A glutamate in a loop of the periplasmic divalent cation tolerance protein CutA, from Granulibacter bethesdensis, sits among aromatic and charged side chains from both chains of our starting antibody Fv. We explore the interface around it, making each replacement on the running best. Structures and verdicts on binding all come from computation rather than measurement.

The target: MTEEKPVVVYATCADEEEARRIGRALIEACLAACVNMRPHTAIYRWNGQIEEGAEFGLLIKTTASQQEAAMALIRQMHSYELPGILCLHVAGGDPAYLQWICDNAGGQR

The starting Fv: VH: QVQLQESGPGLVKPSQTLSLTCTVSAYSITSREGWNWIRQHPGKGLEWIGYIKYDGSANYNPSLKSRVTISRDTSKNQFSLKLSSVTAADTAVYYCAREGKGRRFASWGQGTTLTVSS VL: DIQMTQSPSSLSASVGDRVTITCRASQNIYDIVAWYQQKPGKVPKPLIYSASRLESGVPSRFSGSGSGTDFTLTISSLQPEDVATYFCHQGFGNTRTFGAGTKLELK

This is the structural model for those sequences.
């Protein structure tokens, strides 16, 4: 079959403004079909200290062929020098929705 | 709150290595933000030199890359600039700066003048 | 290598005038643009980040606009204290680039 497989890129942003800016850029560049934005609290260890803070998460619905370009744009726009960026495997989903992602993530459908 | 302070020799002879240190207070240089050196030649505009990241790696202005090293001492919360083989063209005010949201330089040191003269 | 072409290099205007300063990037940098004000003998002061976001404490007569390659700083009604040199700056990717600056003077 095709190499167009849906994936989810997950990224964390410092705040809502950053998440919105990066999310819009991904959609405008045709590197994602959809971006979901959600607030969360992060707890993590950094330089030997446990830190806690509010952030915004991005769930970026895109394709395997677009994922590297999407992650590169996030890195280039992000305020953090080590942004949280993960690519998540999509084990399955509603076929119509999966097709919609593949149809809408890319400039050359 | 966050304060940055440049220190260095003020005067350096041609062909030597310029060495400057930025001391940061009230904020950790191991944050997820970039730590920058910027210079301004007399009567001229601003020129970005480079930045150092949380992991100690650095990115440099391509026009200066062959002569520049930026390093850090996390135990002193300091980062430093070395510029080798200096000439009179390297005479400038040197600033250190913290990068914030939108990648803008949110916090600046007061600047230190460095003169390259025989 | 991303270049920022700032214009004009100098500008004279009267109190109350609308002042516009532009920057053009050599490639798409999305909205990763900041603007700085520098008065003689002083450290540059951030005014605008992310192309249009006003820094805290900056008067509302300052505004920024643009995305992609073309960016504008506007002072809606010039005040005497706005006499300064203005710089644009890009932060896209792994490099940073300043425009050459615009010296703003009163007529």
């Amino acid at each position: 079959m095709t190499e167009e497989k849906p994936v989810v890129v997950y990224a964390t942003c410092a705040d809502e403004e950053e998440a919105r800016r990066i999310g819009r850029a991904l959609i405008e560049a045709c590197l994602a079909a959809c971006v979901n934005m959600r607030p969360h609290t992060a707890i993590y260890r950094w330089n030997g200290q446990i830190e806690e803070g509010a952030e915004f998460g991005l769930l970026i619905k895109t394709t395997a062929s677009q994922q590297e370009a999407a992650m590169a744009l996030i890195r280039q726009m992000h305020s953090y020098e080590l942004p949280g960026i993960l690519c998540l495997h999509v084990a399955g989903g509603d076929p119509a929705y999966l097709q919609w992602i593949c149809d809408n993530a890319g400039g050359q459908r | 709150q966050v304060q940055l302070q440049e220190s260095g020799p003020g005067l350096v002879k041609p062909s030597q290595t310029l060495s400057l240190t930025c001391t940061v207070s009230a904020y950790s240089i191991t944050s997820r933000e970039g730590w920058n050196w910027i210079r301004q030649h007399p009567g001229k505009g601003l020129e970005w030199i480079g930045y150092i990241k949380y992991d100690g790696s650095a990115n440099y202005n391509p026009s200066l890359k062959s002569r520049v090293t930026i390093s850090r001492d996390t135990s002193k919360n300091q980062f430093s600039l070395k510029l080798s083989s200096v000439t009179a063209a390297d005479t400038a005010v040197y600033y250190c700066a913290r990068e914030g949201k939108g990648r803008r330089f949110a916090s600046w040191g007061q600047g230190t003048t460095l003169t390259v003269s025989s | 290598d991303i270049q920022m072409t700032q214009s004009p290099s100098s500008l004279s205007a009267s109190v109350g005038d609308r002042v516009t300063i532009t920057c053009r990037a050599s490639q798409n940098i999305y909205d990763i643009v900041a603007w700085y004000q520098q008065k003689p003998g002083k450290v540059p002061k951030p005014l605008i980040y992310s192309a249009s976001r006003l820094e805290s404490g900056v008067p509302s007569r300052f505004s920024g606009s643009g995305s992609g390659t073309d960016f504008t700083l506007t002072i809606s009604s010039l005040q005497p204290e706005d006499v300064a040199t203005y710089f644009c700056h890009q932060g896209f990717g792994n490099t940073r680039t300043f425009g050459a600056g615009t010296k703003l003077e009163l007529k």

Numbering runs sequentially along each chain, without an antibody-specific scheme.

## Round 1: heavy-chain 30

What does tyrosine in place of heavy-chain Thr30 do? It is predicted to stabilize the complex and becomes the running best. In CDR-H1, threonine hydrogen-bonds to the target's Trp46 and Asn47. Tyrosine gives up the bonds to Asn47 but lies against both residues, and that broader packing probably outweighs the loss.

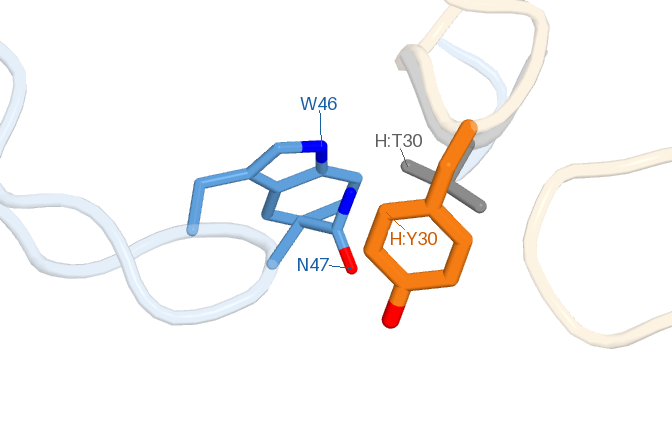
Tyrosine in place of heavy-chain Thr30 beside Trp46 and Asn47, with old side chains gray, new ones orange and target residues blue. Dashes in these pictures mark polar contacts in a single prediction; some don't hold up in repeat predictions, and the text doesn't count them.

## Round 2: light-chain 93

How does tyrosine in place of light-chain Gly93 fare? It is inferior by the score. This CDR-L3 glycine makes a backbone-to-backbone hydrogen bond with the target's Gln76. The variant cannot be placed reliably, perhaps because that close approach leaves little room.

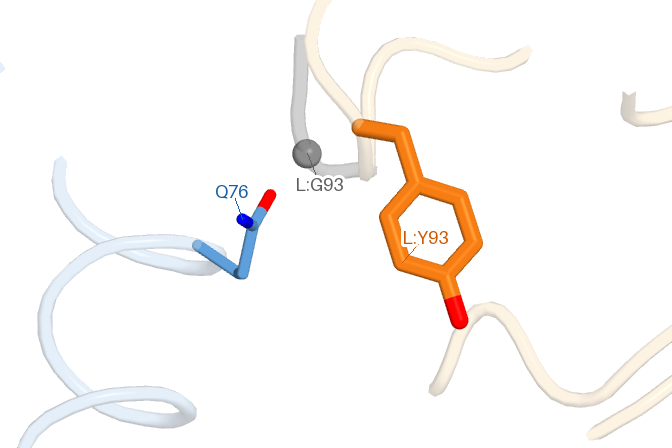
Tyrosine in place of light-chain Gly93, with the target's Gln76.

## Round 3: heavy-chain 33

What about aspartate in place of heavy-chain Glu33? The predicted effect is negative. The CDR-H1 glutamate only grazes the target's Glu81, and the shorter acid yields no dependable model, so contacts leave this unexplained.

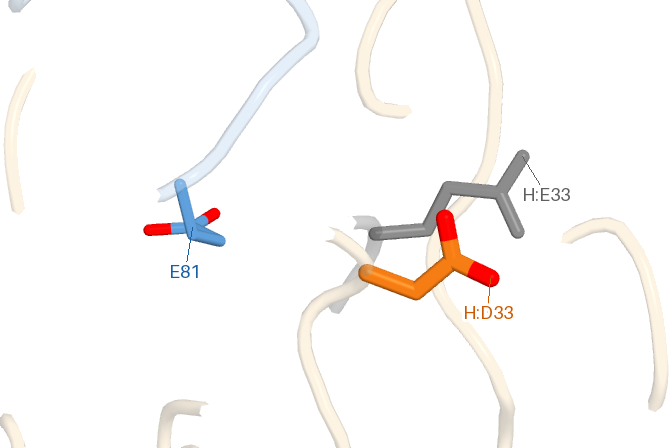
Aspartate in place of heavy-chain Glu33, with the target's Glu81.

## Round 4: heavy-chain 103

Does glutamine in place of heavy-chain Arg103 matter? Yes, we expect a weaker binder. From CDR-H3, arginine hydrogen-bonds to the target's backbone at Arg75, Gln76 and His78. Glutamine reaches Met77 and His78 instead, and heavy-chain Tyr51 loses its bond to the target's Glu81. Arginine's positive charge likely suits the carbonyls at this helix end.

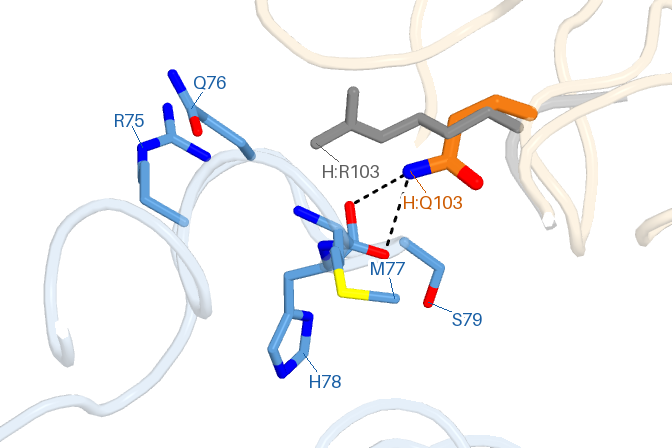
Glutamine in place of heavy-chain Arg103, with target residues Arg75 through Ser79.

## Round 5: heavy-chain 31

What happens with tyrosine in place of heavy-chain Ser31? It is predicted to destabilize the complex greatly. The CDR-H1 serine just brushes the target's Trp46. Crowding is possible, but the variant's position is too uncertain to tell.

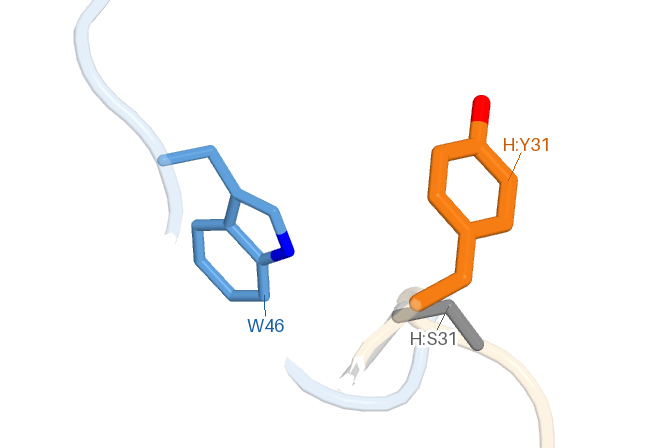
Tyrosine in place of heavy-chain Ser31, with the target's Trp46.

## Round 6: light-chain 53

How does isoleucine in place of light-chain Arg53 compare? The score is about level, so arginine stays. Isoleucine keeps this CDR-L2 position's packing against the target's Glu17 but drops the salt bridge, which apparently adds little overall.

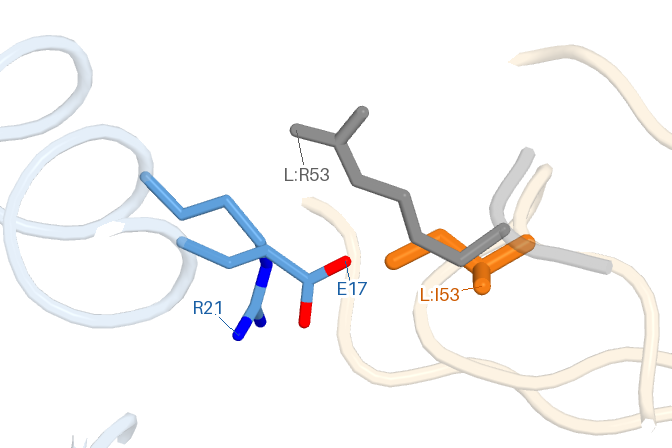
Isoleucine in place of light-chain Arg53, with the target's Glu17 and Arg21.

## Round 7: light-chain 53

And serine in place of light-chain Arg53? The predicted effect is neutral, and the running best stands. A hydrogen bond to the target's Glu17 replaces the salt bridge and packing, while light-chain Phe92 slips off the target's Met77.

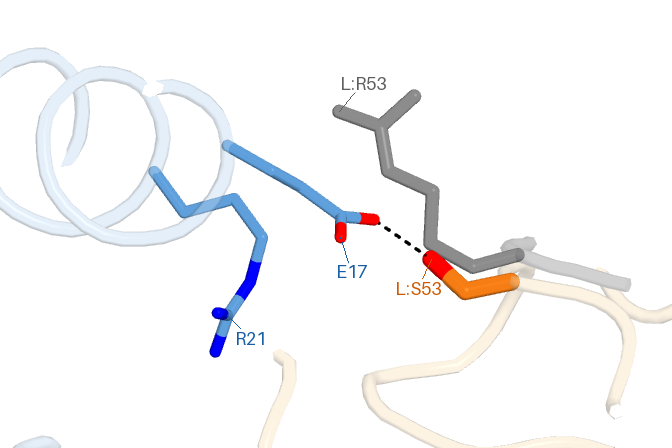
Serine in place of light-chain Arg53, with the target's Glu17 and Arg21.

## Round 8: heavy-chain 103

What follows from phenylalanine in place of heavy-chain Arg103? The variant is far inferior by the score. No trustworthy pose emerges. Unlike arginine or glutamine, phenylalanine has no side-chain hydrogen-bond donor for the target's backbone, a likely reason for the larger drop.

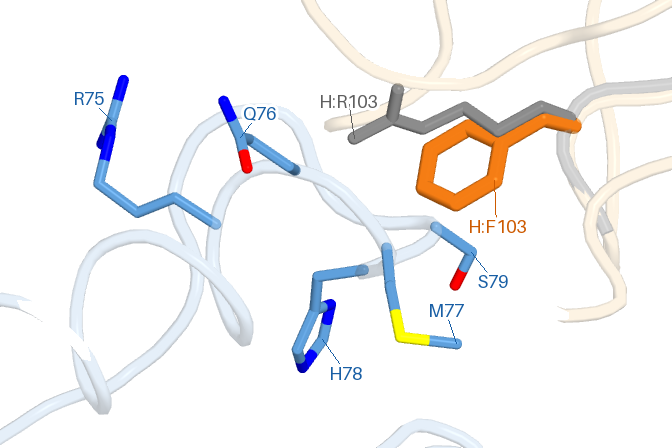
Phenylalanine in place of heavy-chain Arg103, overlaid on the earlier design's pose, with target residues Arg75 through Ser79.

## Round 9: light-chain 93

What does proline in place of light-chain Gly93 do? Its predicted effect is strongly negative. The pose is unresolved, but proline stiffens the loop and lacks an amide hydrogen, and either could upset the backbone bond to the target's Gln76.

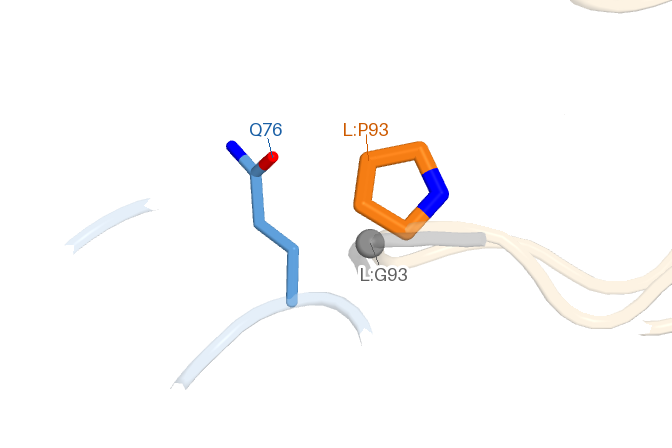
Proline in place of light-chain Gly93, with the target's Gln76.

## Round 10: light-chain 93

How about aspartate in place of light-chain Gly93? This is expected to be a much weaker binder, again without a reliable pose. Such different side chains all losing suggests that meeting the target's Gln76 takes glycine's small size or flexibility.

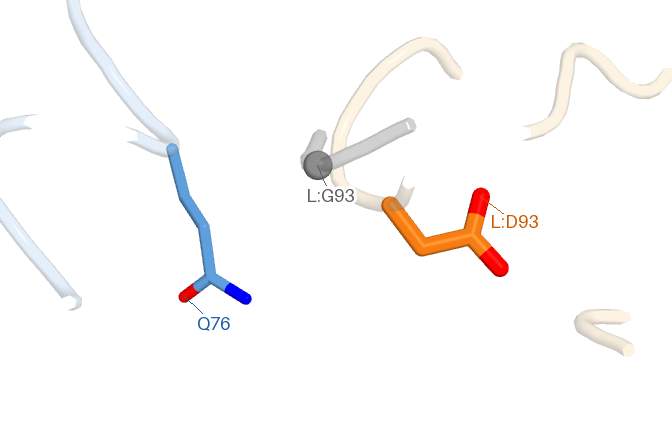
Aspartate in place of light-chain Gly93, with the target's Gln76.

## Round 11: light-chain 49

Does arginine in place of light-chain Tyr49 change much? Predicted binding holds about steady, so tyrosine stays. This framework position trades a hydrogen bond to the target's Glu17 for a salt bridge. Any benefit may be offset as light-chain Phe92 and Gly93 lose their contacts with the target's Met77 and Gln76, respectively.

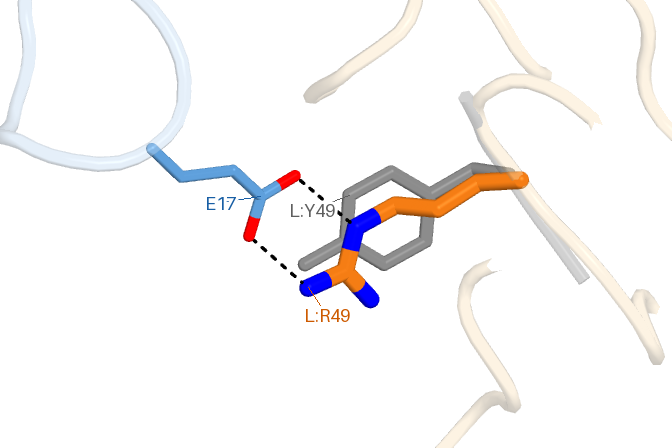
Arginine in place of light-chain Tyr49, with the target's Glu17.

## Round 12: heavy-chain 54

Where does glutamate in place of heavy-chain Tyr54 leave us? With a far inferior design, by the score. The CDR-H2 tyrosine rests on the target's Trp46, Glu81 and Leu82. The variant has no convincing pose, plausibly because it removes the ring and brings negative charge near Glu81.

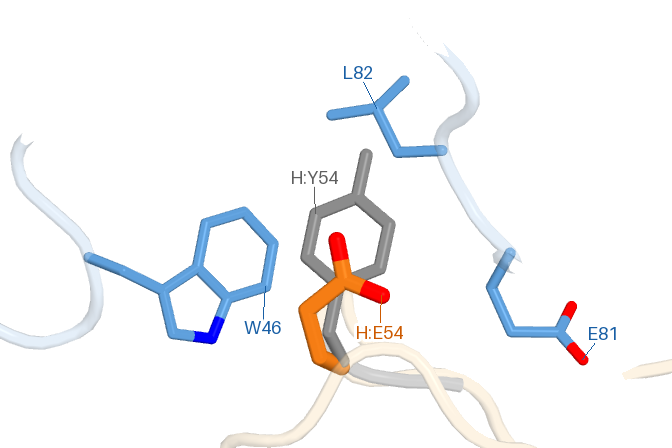
Glutamate in place of heavy-chain Tyr54, with the target's Trp46, Glu81 and Leu82.

## Round 13: light-chain 32

What comes of arginine in place of light-chain Ile32? The predicted effect is positive, and we carry it forward. In CDR-L1, isoleucine simply packs against the target's Met77. Arginine does too, adding a hydrogen bond to that residue's backbone and a salt bridge to the target's Glu18. Heavy-chain Gly102 and light-chain Ser50 also gain backbone hydrogen bonds to the target's Ser79 and Arg21, respectively. Together these seem to outweigh repulsion from Arg21.

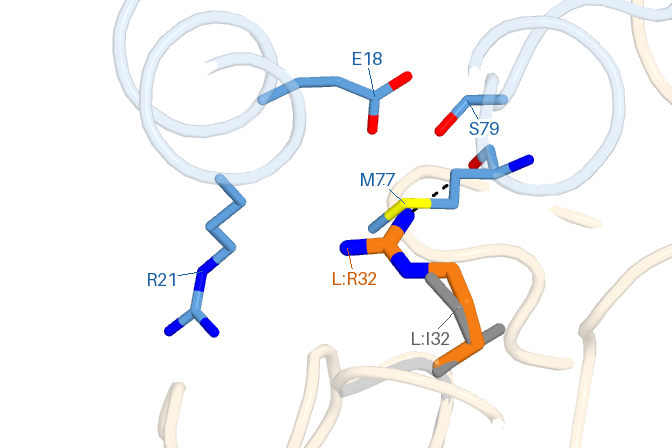
Arginine in place of light-chain Ile32, with the target's Glu18, Arg21, Met77 and Ser79.

## Round 14: heavy-chain 30

How does serine in place of heavy-chain Tyr30 perform? We expect a much weaker binder. It cannot be positioned with confidence, but serine, smaller even than the original threonine, probably offers too little surface to the target's Trp46 and Asn47.

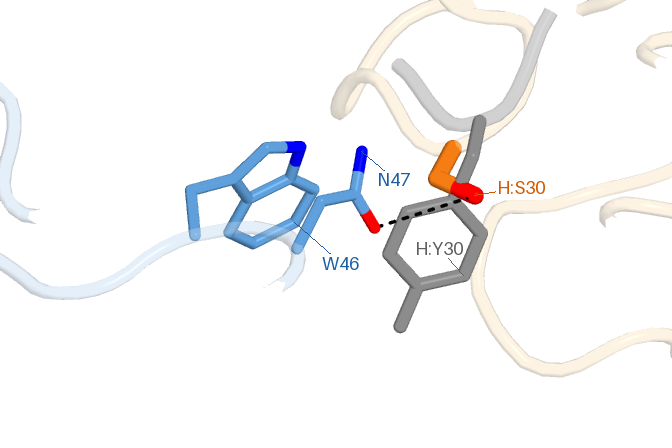
Serine in place of heavy-chain Tyr30, with the target's Trp46 and Asn47.

## Round 15: heavy-chain 102

What about aspartate in place of heavy-chain Gly102? It is predicted to destabilize the complex severely. This CDR-H3 glycine hydrogen-bonds through its backbone to the target's Ser79. The variant lacks a dependable model, though a charged side chain may not fit so close in.

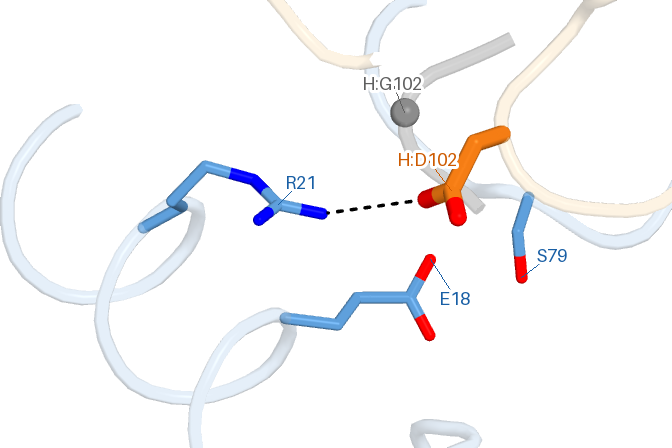
Aspartate in place of heavy-chain Gly102, with the target's Glu18, Arg21 and Ser79.

## Round 16: heavy-chain 54

What does leucine in place of heavy-chain Tyr54 do? It is inferior by the score. Leucine still touches the target's Trp46 and Leu82 but misses Glu81, and heavy-chain Arg32 stops packing against Trp46. Leucine costs less than glutamate did, suggesting that a hydrophobic side chain does part of the ring's job.

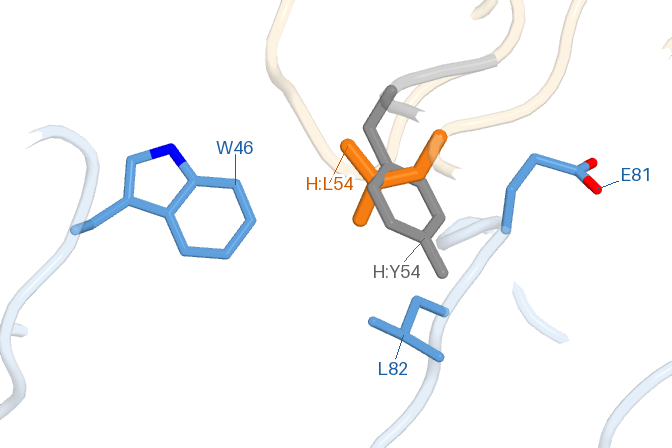
Leucine in place of heavy-chain Tyr54, with the target's Trp46, Glu81 and Leu82.

## Round 17: heavy-chain 33

How does tyrosine in place of heavy-chain Glu33 fare? It is expected to be a stronger binder and becomes the running best. Where glutamate hardly met the target, the ring settles against its Ser79 and Tyr80, probably supplying packing that neither acid could. Light-chain Arg53 also gains a salt bridge to the target's Asp15 and contact with its Arg21, while light-chain Arg32 is no longer close to Arg21.

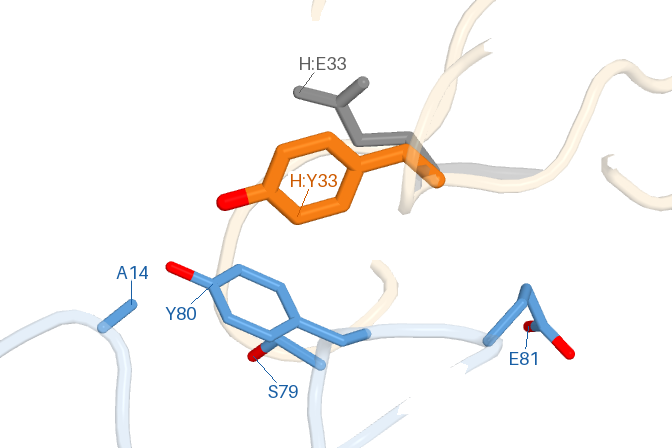
Tyrosine in place of heavy-chain Glu33, with the target's Ala14, Ser79, Tyr80 and Glu81.

## Round 18: light-chain 53

What does serine in place of light-chain Arg53 do in this background? It is superior by the score, and we keep it. Arginine bridges to the target's Asp15 but presses against its Glu17 and like-charged Arg21. Serine hydrogen-bonds to both of the latter. Heavy-chain Lys101 and light-chain Tyr49 regain bonds to Glu17, although light-chain Arg32 nears Arg21 again. The same replacement was neutral earlier, so its value seems to depend on the surrounding residues.

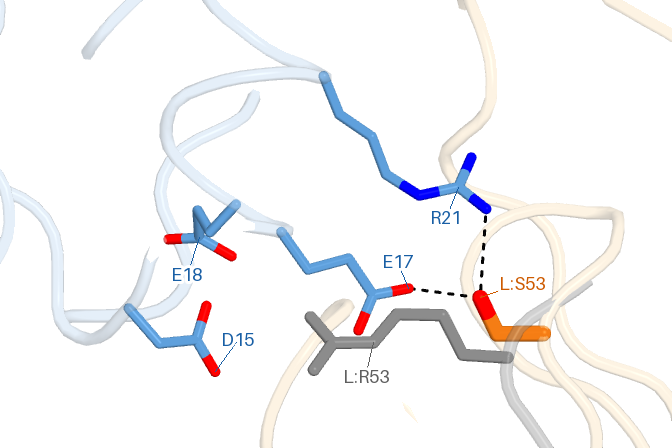
Serine in place of light-chain Arg53, with the target's Asp15, Glu17, Glu18 and Arg21.

## What this target wants

The overall best carries heavy-chain Tyr30 and Tyr33 with light-chain Arg32 and Ser53. It is far superior to the start by the score, and its modelled interface is moderately confident.

Its sequence: VH: QVQLQESGPGLVKPSQTLSLTCTVSAYSIYSRYGWNWIRQHPGKGLEWIGYIKYDGSANYNPSLKSRVTISRDTSKNQFSLKLSSVTAADTAVYYCAREGKGRRFASWGQGTTLTVSS VL: DIQMTQSPSSLSASVGDRVTITCRASQNIYDRVAWYQQKPGKVPKPLIYSASSLESGVPSRFSGSGSGTDFTLTISSLQPEDVATYFCHQGFGNTRTFGAGTKLELK

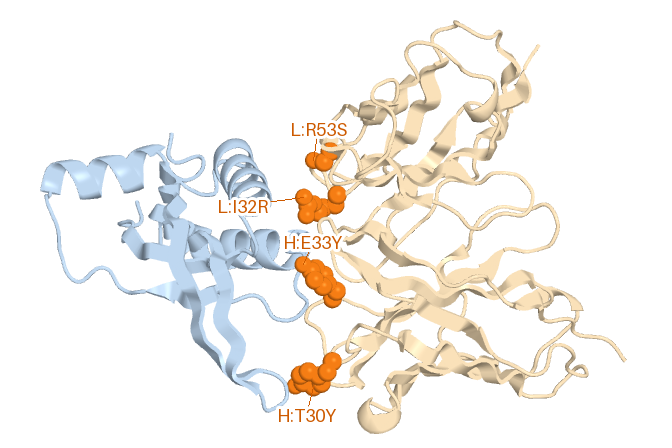
The final complex, target pale blue and binder pale orange, with side chains that differ from the start as orange spheres.

The predictions favor tyrosines at heavy-chain 30, 33 and 54, covering the target's Trp46, Asn47 and Ser79 through Leu82. They favor arginine at heavy-chain 103 for the helix-end backbone and at light-chain 32 for the target's Glu18 and Met77. With the other gains present, serine suits light-chain 53, between the target's Glu17 and Arg21. Heavy-chain Arg32 and Lys101 and light-chain Asp31 and Arg96 supply modelled salt bridges but remain untested.

The predictions argue against replacing light-chain Gly93 or heavy-chain Gly102, whose backbones meet the target directly. They also disfavor a bulky ring at heavy-chain 31, a tiny side chain at heavy-chain 30, and acids at heavy-chain 33 or 54, near the target's Glu81.